Student: The target is a TonB family protein from Xanthomonadaceae, possibly just one domain of it: PPSPPLPPGPSEATPGRDSWEGRVMARLERFRRYPVPARARRQEGVAYVRVSLSREGKLLALALENGTGHALLDQAALDTFRRAEPLPPVPADRSAPVELSFPVEFFMR

The starting design is a 77-residue minibinder: MKIDNFTISYSDGDDGYSAYLTATDSEDKPVILTLRLDEVEPEDGKKIILKEVKAKAELFTDPFFKELAKAFIEKLQ

Predicted starting complex, target first:
Amino acid sequence: PPSPPLPPGPSEATPGRDSWEGRVMARLERFRRYPVPARARRQEGVAYVRVSLSREGKLLALALENGTGHALLDQAALDTFRRAEPLPPVPADRSAPVELSFPVEFFMR
Amino acid sequence: MKIDNFTISYSDGDDGYSAYLTATDSEDKPVILTLRLDEVEPEDGKKIILKEVKAKAELFTDPFFKELAKAFIEKLQ
Repeated sequence: PPSPPLPPGPSEATPGRDSWEGRVMARLERFRRYPVPARARRQEGVAYVRVSLSREGKLLALALENGTGHALLDQAALDTFRRAEPLPPVPADRSAPVELSFPVEFFMR
Repeated sequence: MKIDNFTISYSDGDDGYSAYLTATDSEDKPVILTLRLDEVEPEDGKKIILKEVKAKAELFTDPFFKELAKAFIEKLQ
């Protein structure tokens, strides 16, 4: 299998400042599906989705903070969260619910 | 906050029944509030949904999501 995509950053394979956020990103990537009609049209972009998560990783709310300019990709980004639920549980040392934004990327080679 | 295009949809999943309250904000961007329902479609679903949205409004700490919940409450009344 190909190497997993890495986040941009100063070090290789580093989980980042909060490994929980890295695990969330990894799970979102596993459930991201490029819509067939969007791929056929070569639509690309990054959607930024603001989310509220319970301690158990269940979705409480979603909002499209920034869209891709393409409705198909925007919906796919929101659907990614729904399919990935439950997300990794919020660590005990953080307040819940946690509300933050995550990118969902749609790029072709 | 003002929302438009309010709709409710339902999904039957492995861990129970969900209701999705969807709308668009003043910039025409999608906003969604997710509710977990323990039972099959209730006959008085709007009343149950309103109760659950009020509970979520108390749970949220983010002002954006608190205002979103208030906007959905207004549409449900």

How does it sit?

Tutor: Every structure and outcome here is computed by comparing predicted interfaces, and none is measured. The binder's third strand pairs with a target strand, with backbone hydrogen bonds from binder Pro30, Ile32 and Thr34 to target Leu64, Leu62 and Leu60. Nearby, binder Phe60, Phe64 and Phe65 cover the target's sheet around Ser52, Ala61 and Ala63. Salt bridges join binder Arg36 to target Glu85 and binder Asp62 to target Arg50.

Student: Taking the binder substitutions in turn, is the Ile32Ala variant better, worse or a tie?

Tutor: A predicted tie, so the starting design remains the current lead. Alanine gives up packing against target Leu62 and Leu78 but keeps the backbone hydrogen bond to Leu62, which suggests the backbone matters more here.

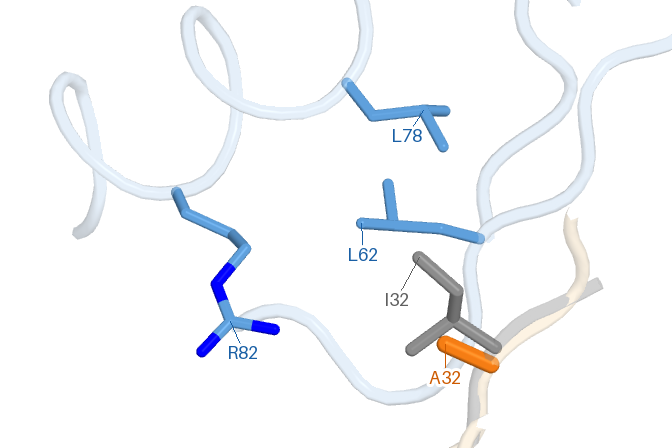
Ile32Ala near target Leu62, Leu78 and Arg82, with the old side chain gray, the new one orange and target residues blue. Here and below, any dashes link polar atoms that lie close in one sampled model; the text goes by what most predictions agree on, which may be fewer bonds.

Student: Any binding benefit from Val31Pro with Leu59Ile?

Tutor: None, they are a large predicted liability. Binder Val31 touches target Ala63 and binder Leu59 touches target Pro97, but the variant cannot be placed reliably. Proline lacks a backbone NH and could disrupt the pairing strand, though either substitution may contribute.

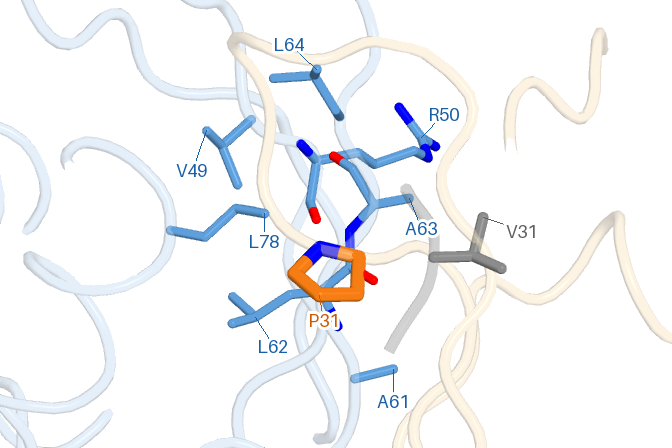
Val31Pro, laid onto the earlier design's pose, near target Leu62, Ala63 and Leu64.

Student: Is the Phe65Trp variant a stronger binder than the current lead?

Tutor: Yes, it is predicted to be stronger and becomes the current lead. At the start of the binder's second helix, tryptophan keeps phenylalanine's contacts with target Arg50, Val51, Ser52, Ala61 and Glu99, and adds Leu62 and Ala63. Its larger ring probably fills more of the space above those small alanines.

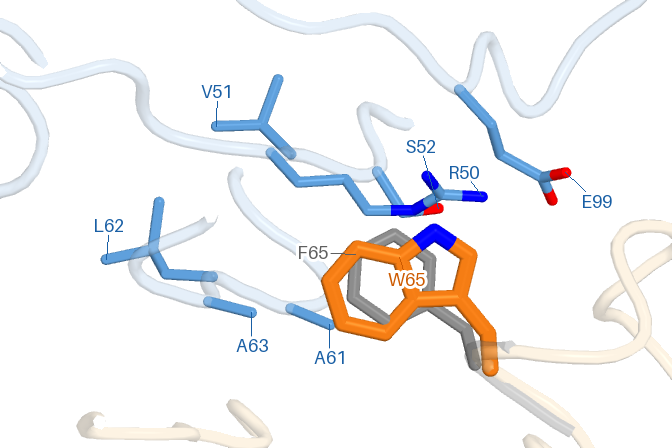
Phe65Trp among target Arg50, Ser52, Ala61, Leu62, Ala63 and Glu99.

Student: How would you tag Lys29Ile with Phe64Trp?

Tutor: Much worse, by prediction. In the current lead, binder Lys29 hydrogen-bonds to the backbone of target Glu65, and binder Phe64 rests on target Arg50 and Ala63. Isoleucine's side chain cannot hydrogen-bond and tryptophan needs more room, but no dependable pose emerges to show which matters.

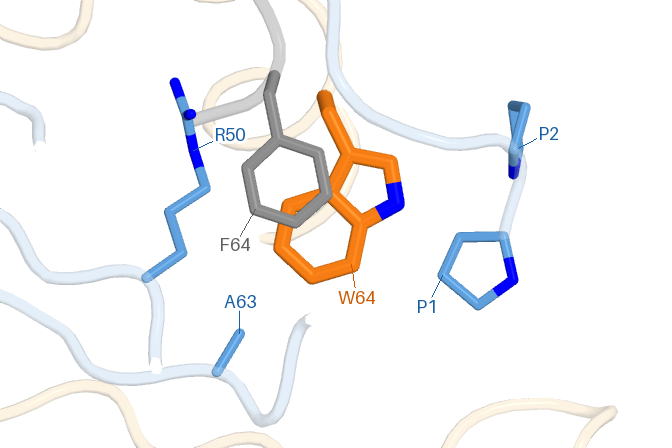
Phe64Trp near target Pro1, Pro2, Arg50 and Ala63.

Student: Does binding gain from Tyr20Phe with Leu59Ala?

Tutor: No, the pair is a predicted liability. On the binder's second strand, phenylalanine lies against target Arg82, which tyrosine only grazes. In its first helix, Ala59 loses leucine's contact with target Pro97. That loss is a plausible cause, though it is not isolated.

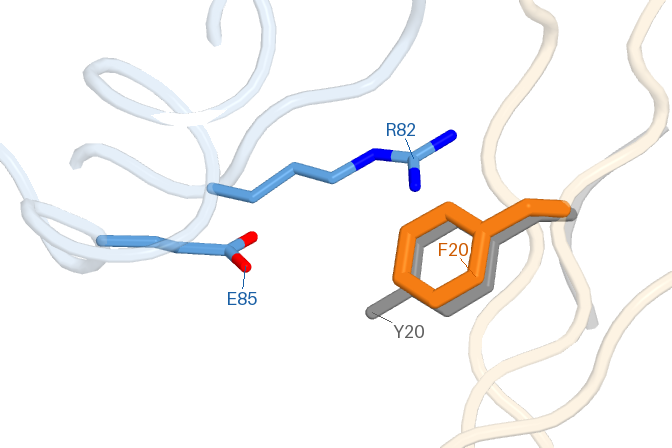
Tyr20Phe beside target Arg82 and Glu85.

Student: Is Phe60Leu stronger than the current lead?

Tutor: No, it is predicted to be far weaker. From the loop between the binder's helices, Phe60 covers target Ser52 and Leu60. With leucine the placement becomes uncertain, hinting that a smaller greasy group cannot replace the flat ring.

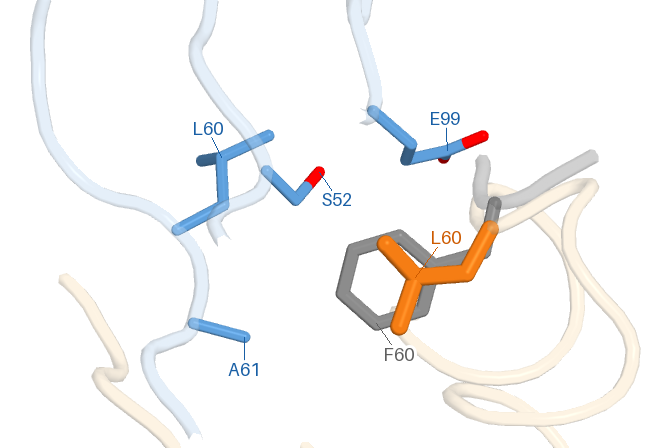
Phe60Leu near target Ser52, Leu60, Ala61 and Glu99.

Student: Better, worse or a tie for Thr34Val?

Tutor: Better in the predictions, so it joins Trp65 in the current lead. Valine keeps the backbone hydrogen bond and packing with target Leu60, and also reaches target Leu59. It retains threonine's strand-friendly branching but swaps a hydroxyl for a methyl, which likely suits two leucine neighbors.

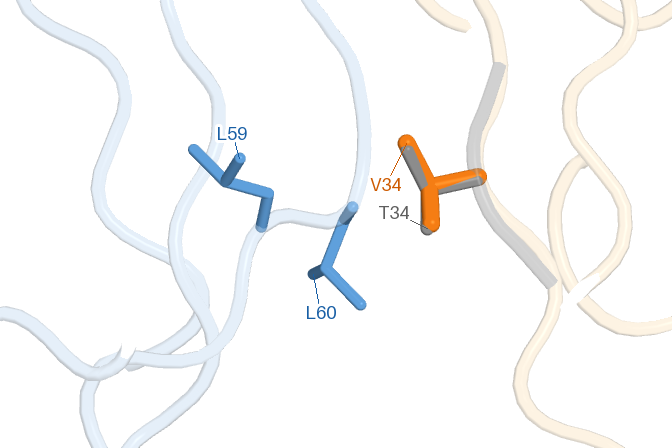
Thr34Val beside target Leu59 and Leu60.

Student: Any benefit from Ile32Val with Leu59Gly?

Tutor: None, they are expected to hurt binding. Binder Val32 keeps its backbone bond to target Leu62 but loses the packing, and binder Gly59 loses target Pro97. Since alanine is tolerated at 32, I suspect the glycine, which can also destabilize a helix.

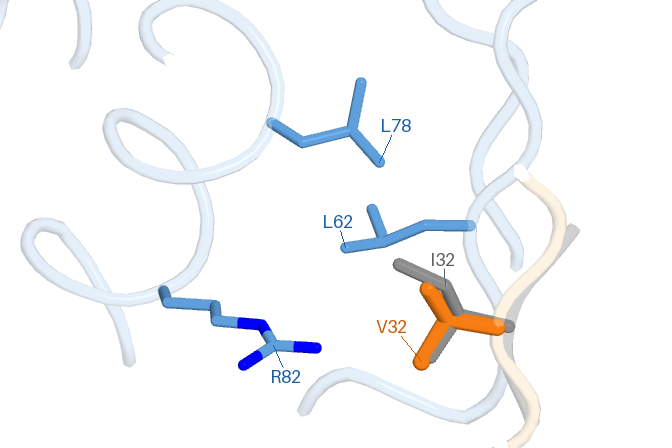
Ile32Val near target Leu62, Leu78 and Arg82.

Student: With Val34 in place, does Phe60Leu bind more strongly?

Tutor: No, the prediction is weaker. Phenylalanine sits against target Leu60, whereas leucine merely brushes target Ser52 and Glu99, apparently finding no equivalent support.

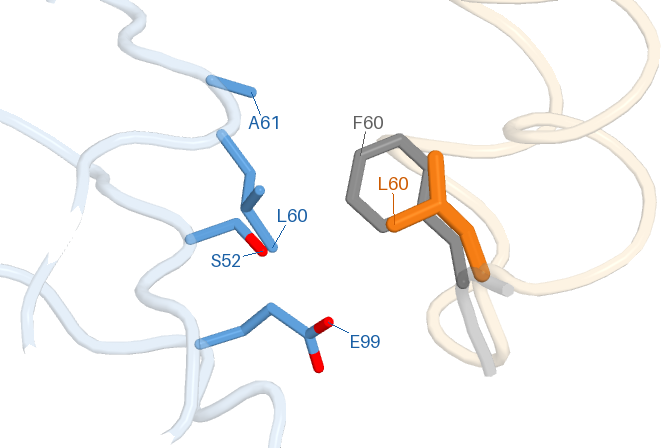
Phe60Leu with target Ser52, Leu60, Ala61 and Glu99.

Student: What tag does Trp65Met get?

Tutor: Far worse, as modelled. Methionine keeps much of the same patch but loses target Leu62 and Ala63, the very contacts tryptophan adds. A slim, flexible chain seems a poor substitute for a broad ring.

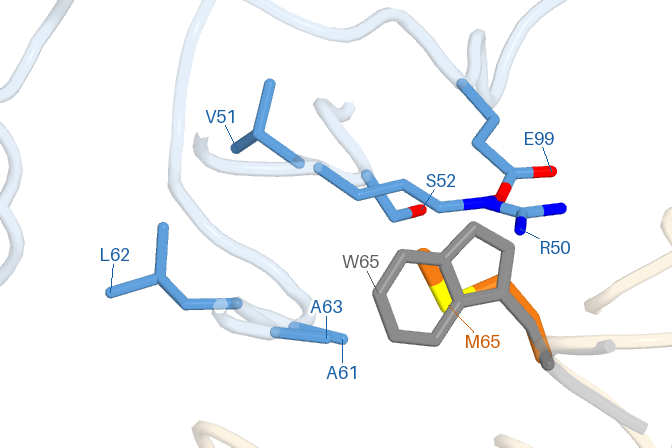
Trp65Met among target Arg50, Ser52, Ala61, Leu62, Ala63 and Glu99.

Student: Is there a benefit from Phe60Trp?

Tutor: No predicted benefit and no harm, so Phe60 stays. Tryptophan trades target Leu60 for Ser52, Ala61 and Glu99, and hydrogen-bonds to Ser52. The position seems to accept either ring, and the extra contacts bring no advantage.

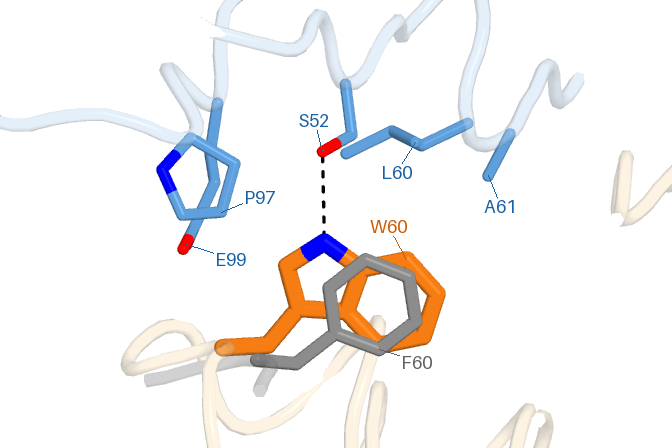
Phe60Trp near target Ser52, Leu60, Ala61, Pro97 and Glu99.

Student: Does Val31Phe outdo the current lead?

Tutor: No, its predicted binding is much weaker. On the pairing strand, valine only skims target Leu62 and Ala63, while phenylalanine lies against Ala63. The contacts don't explain the drop, though the bulk might disturb the binder's own packing.

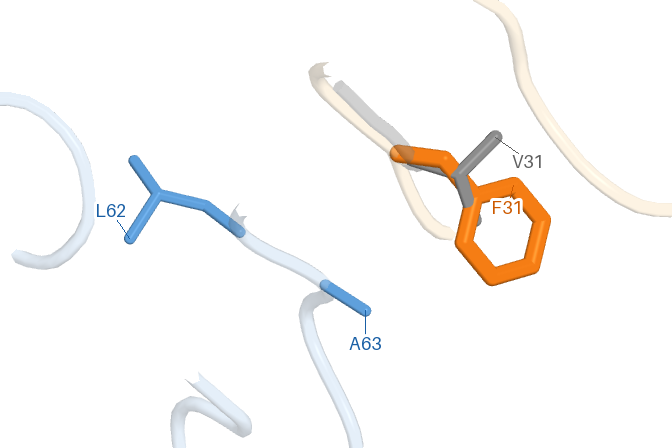
Val31Phe beside target Leu62 and Ala63.

Student: And Trp65Phe: better, worse or a tie?

Tutor: Far worse, computationally. The binder shifts, and phenylalanine holds none of tryptophan's target contacts steadily. Phe65 does occupy this patch in the starting design, so it can fit, but it appears to be a less secure anchor.

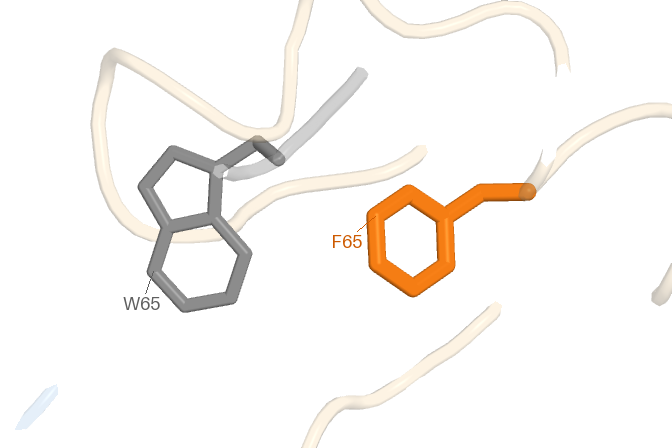
Trp65Phe, with the old binder laid onto the new pose and no target residue close enough to draw.

Student: Any gain from Phe64Trp with Trp65Tyr?

Tutor: None, the predicted penalty is large. Binder Trp64 touches target Arg50 and Ala63 just as phenylalanine does. Binder Tyr65 hydrogen-bonds to the backbone of target Val51 but loses Leu62 and Ala63. That echoes methionine, although Trp64 may share the blame.

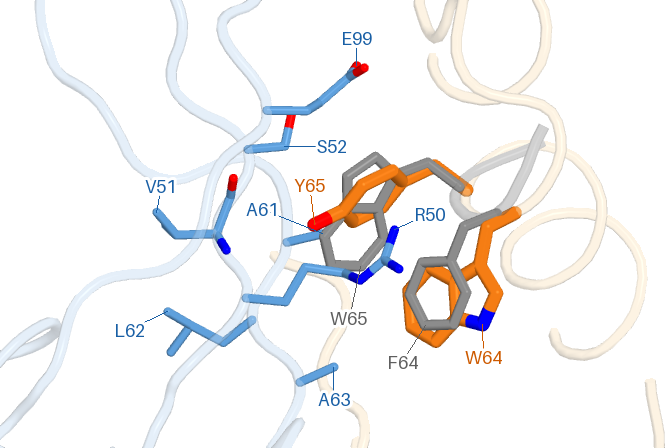
Trp65Tyr and Phe64Trp near target Arg50, Val51, Leu62 and Ala63.

Student: Is the variant with Leu33Ile and Thr61Lys a stronger binder?

Tutor: Yes, it is predicted to be, and both substitutions enter the current lead. Binder position 33 makes only glancing contact with target Leu60 and Ala61 either way. In the binder's loop, Thr61 hardly reaches target Glu99, whereas Lys61 lies along target Ser95 and Pro97, hydrogen-bonding to both backbones and to the serine itself. Its own backbone bonds to Glu99. Lysine's reach and amino group are the likelier explanation, but neither substitution appears alone.

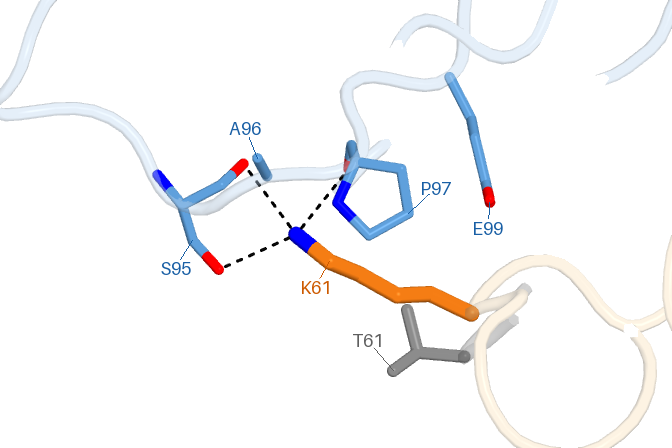
Thr61Lys beside target Ser95, Ala96, Pro97 and Glu99.

Student: How do you tag Ser9Glu with Phe60Leu?

Tutor: Worse, by prediction. On the binder's first strand, Ser9 has no lasting target contact, while glutamate forms a salt bridge with target Arg82. Binder Leu60, however, exchanges phenylalanine's present partners, target Ser52 and Ala61, for target Leu60. Binder Lys61 also loses its bond to the backbone of target Ser95.

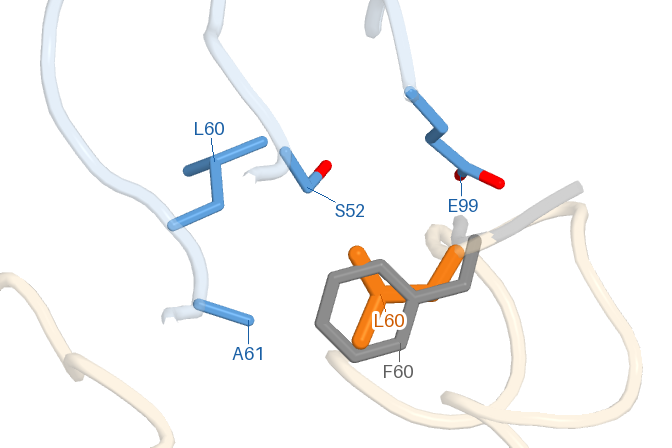
Phe60Leu near target Ser52, Leu60, Ala61 and Glu99.

Student: Does Ser9Glu with Ile32Ala help binding?

Tutor: No predicted benefit and no harm, so neither is kept. Binder Glu9 again pairs with target Arg82, and binder Ala32 keeps only its backbone bond to target Leu62. With Ile32Ala about neutral earlier, the salt bridge seems to add little.

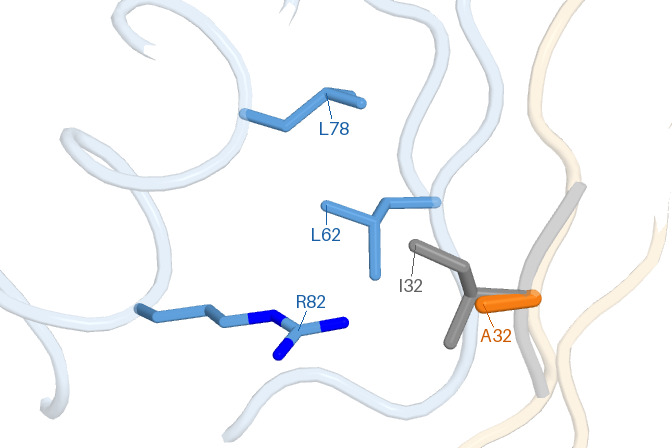
Ile32Ala near target Leu62, Leu78 and Arg82.

Student: Is Phe60Leu alone stronger than the current lead, now that it carries Lys61?

Tutor: No, far weaker in the predictions. Leucine again gives up target Ser52 and Ala61 for target Leu60. Binder Lys61 loses its bond to the backbone of target Ser95, and binder Asp62 its packing against target Glu99, so the ring may help position the whole loop. The milder drop alongside Glu9 hints that its salt bridge can compensate a little.

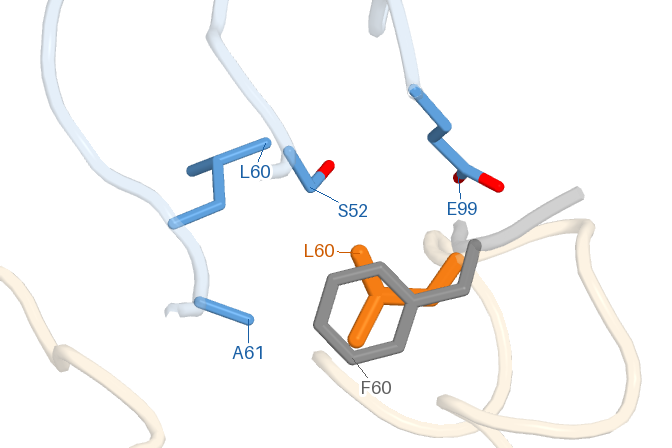
Phe60Leu among target Ser52, Leu60, Ala61 and Glu99.

Student: Better, worse or a tie for Glu74Lys?

Tutor: A predicted tie, leaving the current lead unchanged. Neither residue at this spot on the binder's second helix engages the target consistently, which is probably why reversing the charge matters so little.

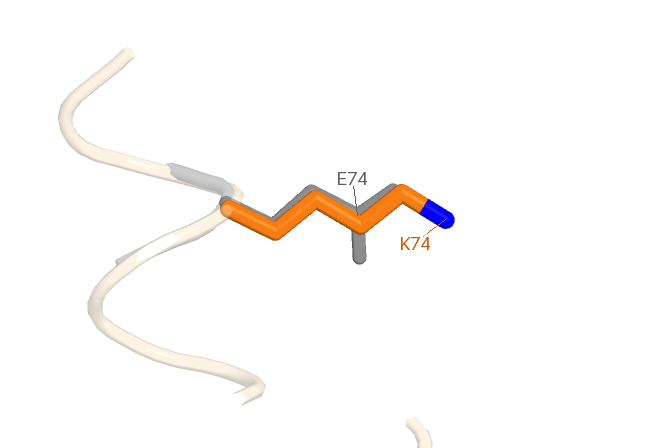
Glu74Lys, with no target residue close enough to draw.

Student: Which design is best overall?

Tutor: The one carrying Leu33Ile, Thr34Val, Thr61Lys and Phe65Trp. It is predicted to bind far better than the starting design, with a confidently modelled interface.

Its sequence is: MKIDNFTISYSDGDDGYSAYLTATDSEDKPVIIVLRLDEVEPEDGKKIILKEVKAKAELFKDPFWKELAKAFIEKLQ

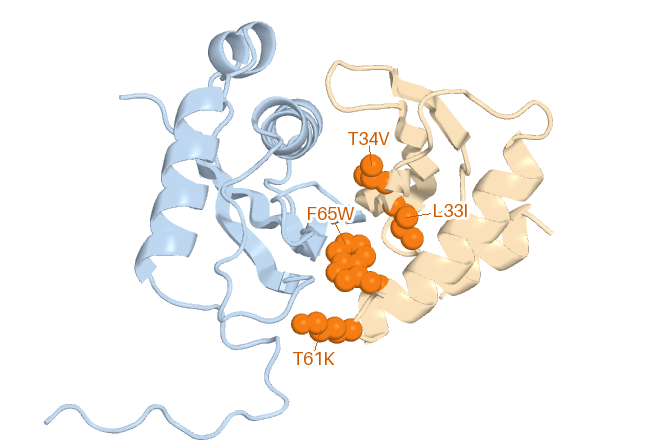
The whole final complex, with the target pale blue, the binder pale orange and the side chains that differ from the start as orange spheres.

Student: What does this target want from a binder?

Tutor: The predictions favor a strand paired through binder positions 30, 32 and 34, with valine at 34 against the target's leucines and some freedom at 32. On the target's sheet they favor tryptophan at binder position 65, reaching target Leu62 and Ala63, and phenylalanine or tryptophan at 60. Lysine at binder position 61, reaching the target's Ser95 to Pro97 loop, looks useful, though it comes paired with Ile33. Binder Arg36 and Asp62 retain their salt bridges, but no variant tests them.

The predictions disfavor leucine at binder position 60, smaller residues at 65 and phenylalanine at 31. On evidence from paired substitutions only, they also argue against Pro31, Ile29, Trp64 and shrinking binder Leu59.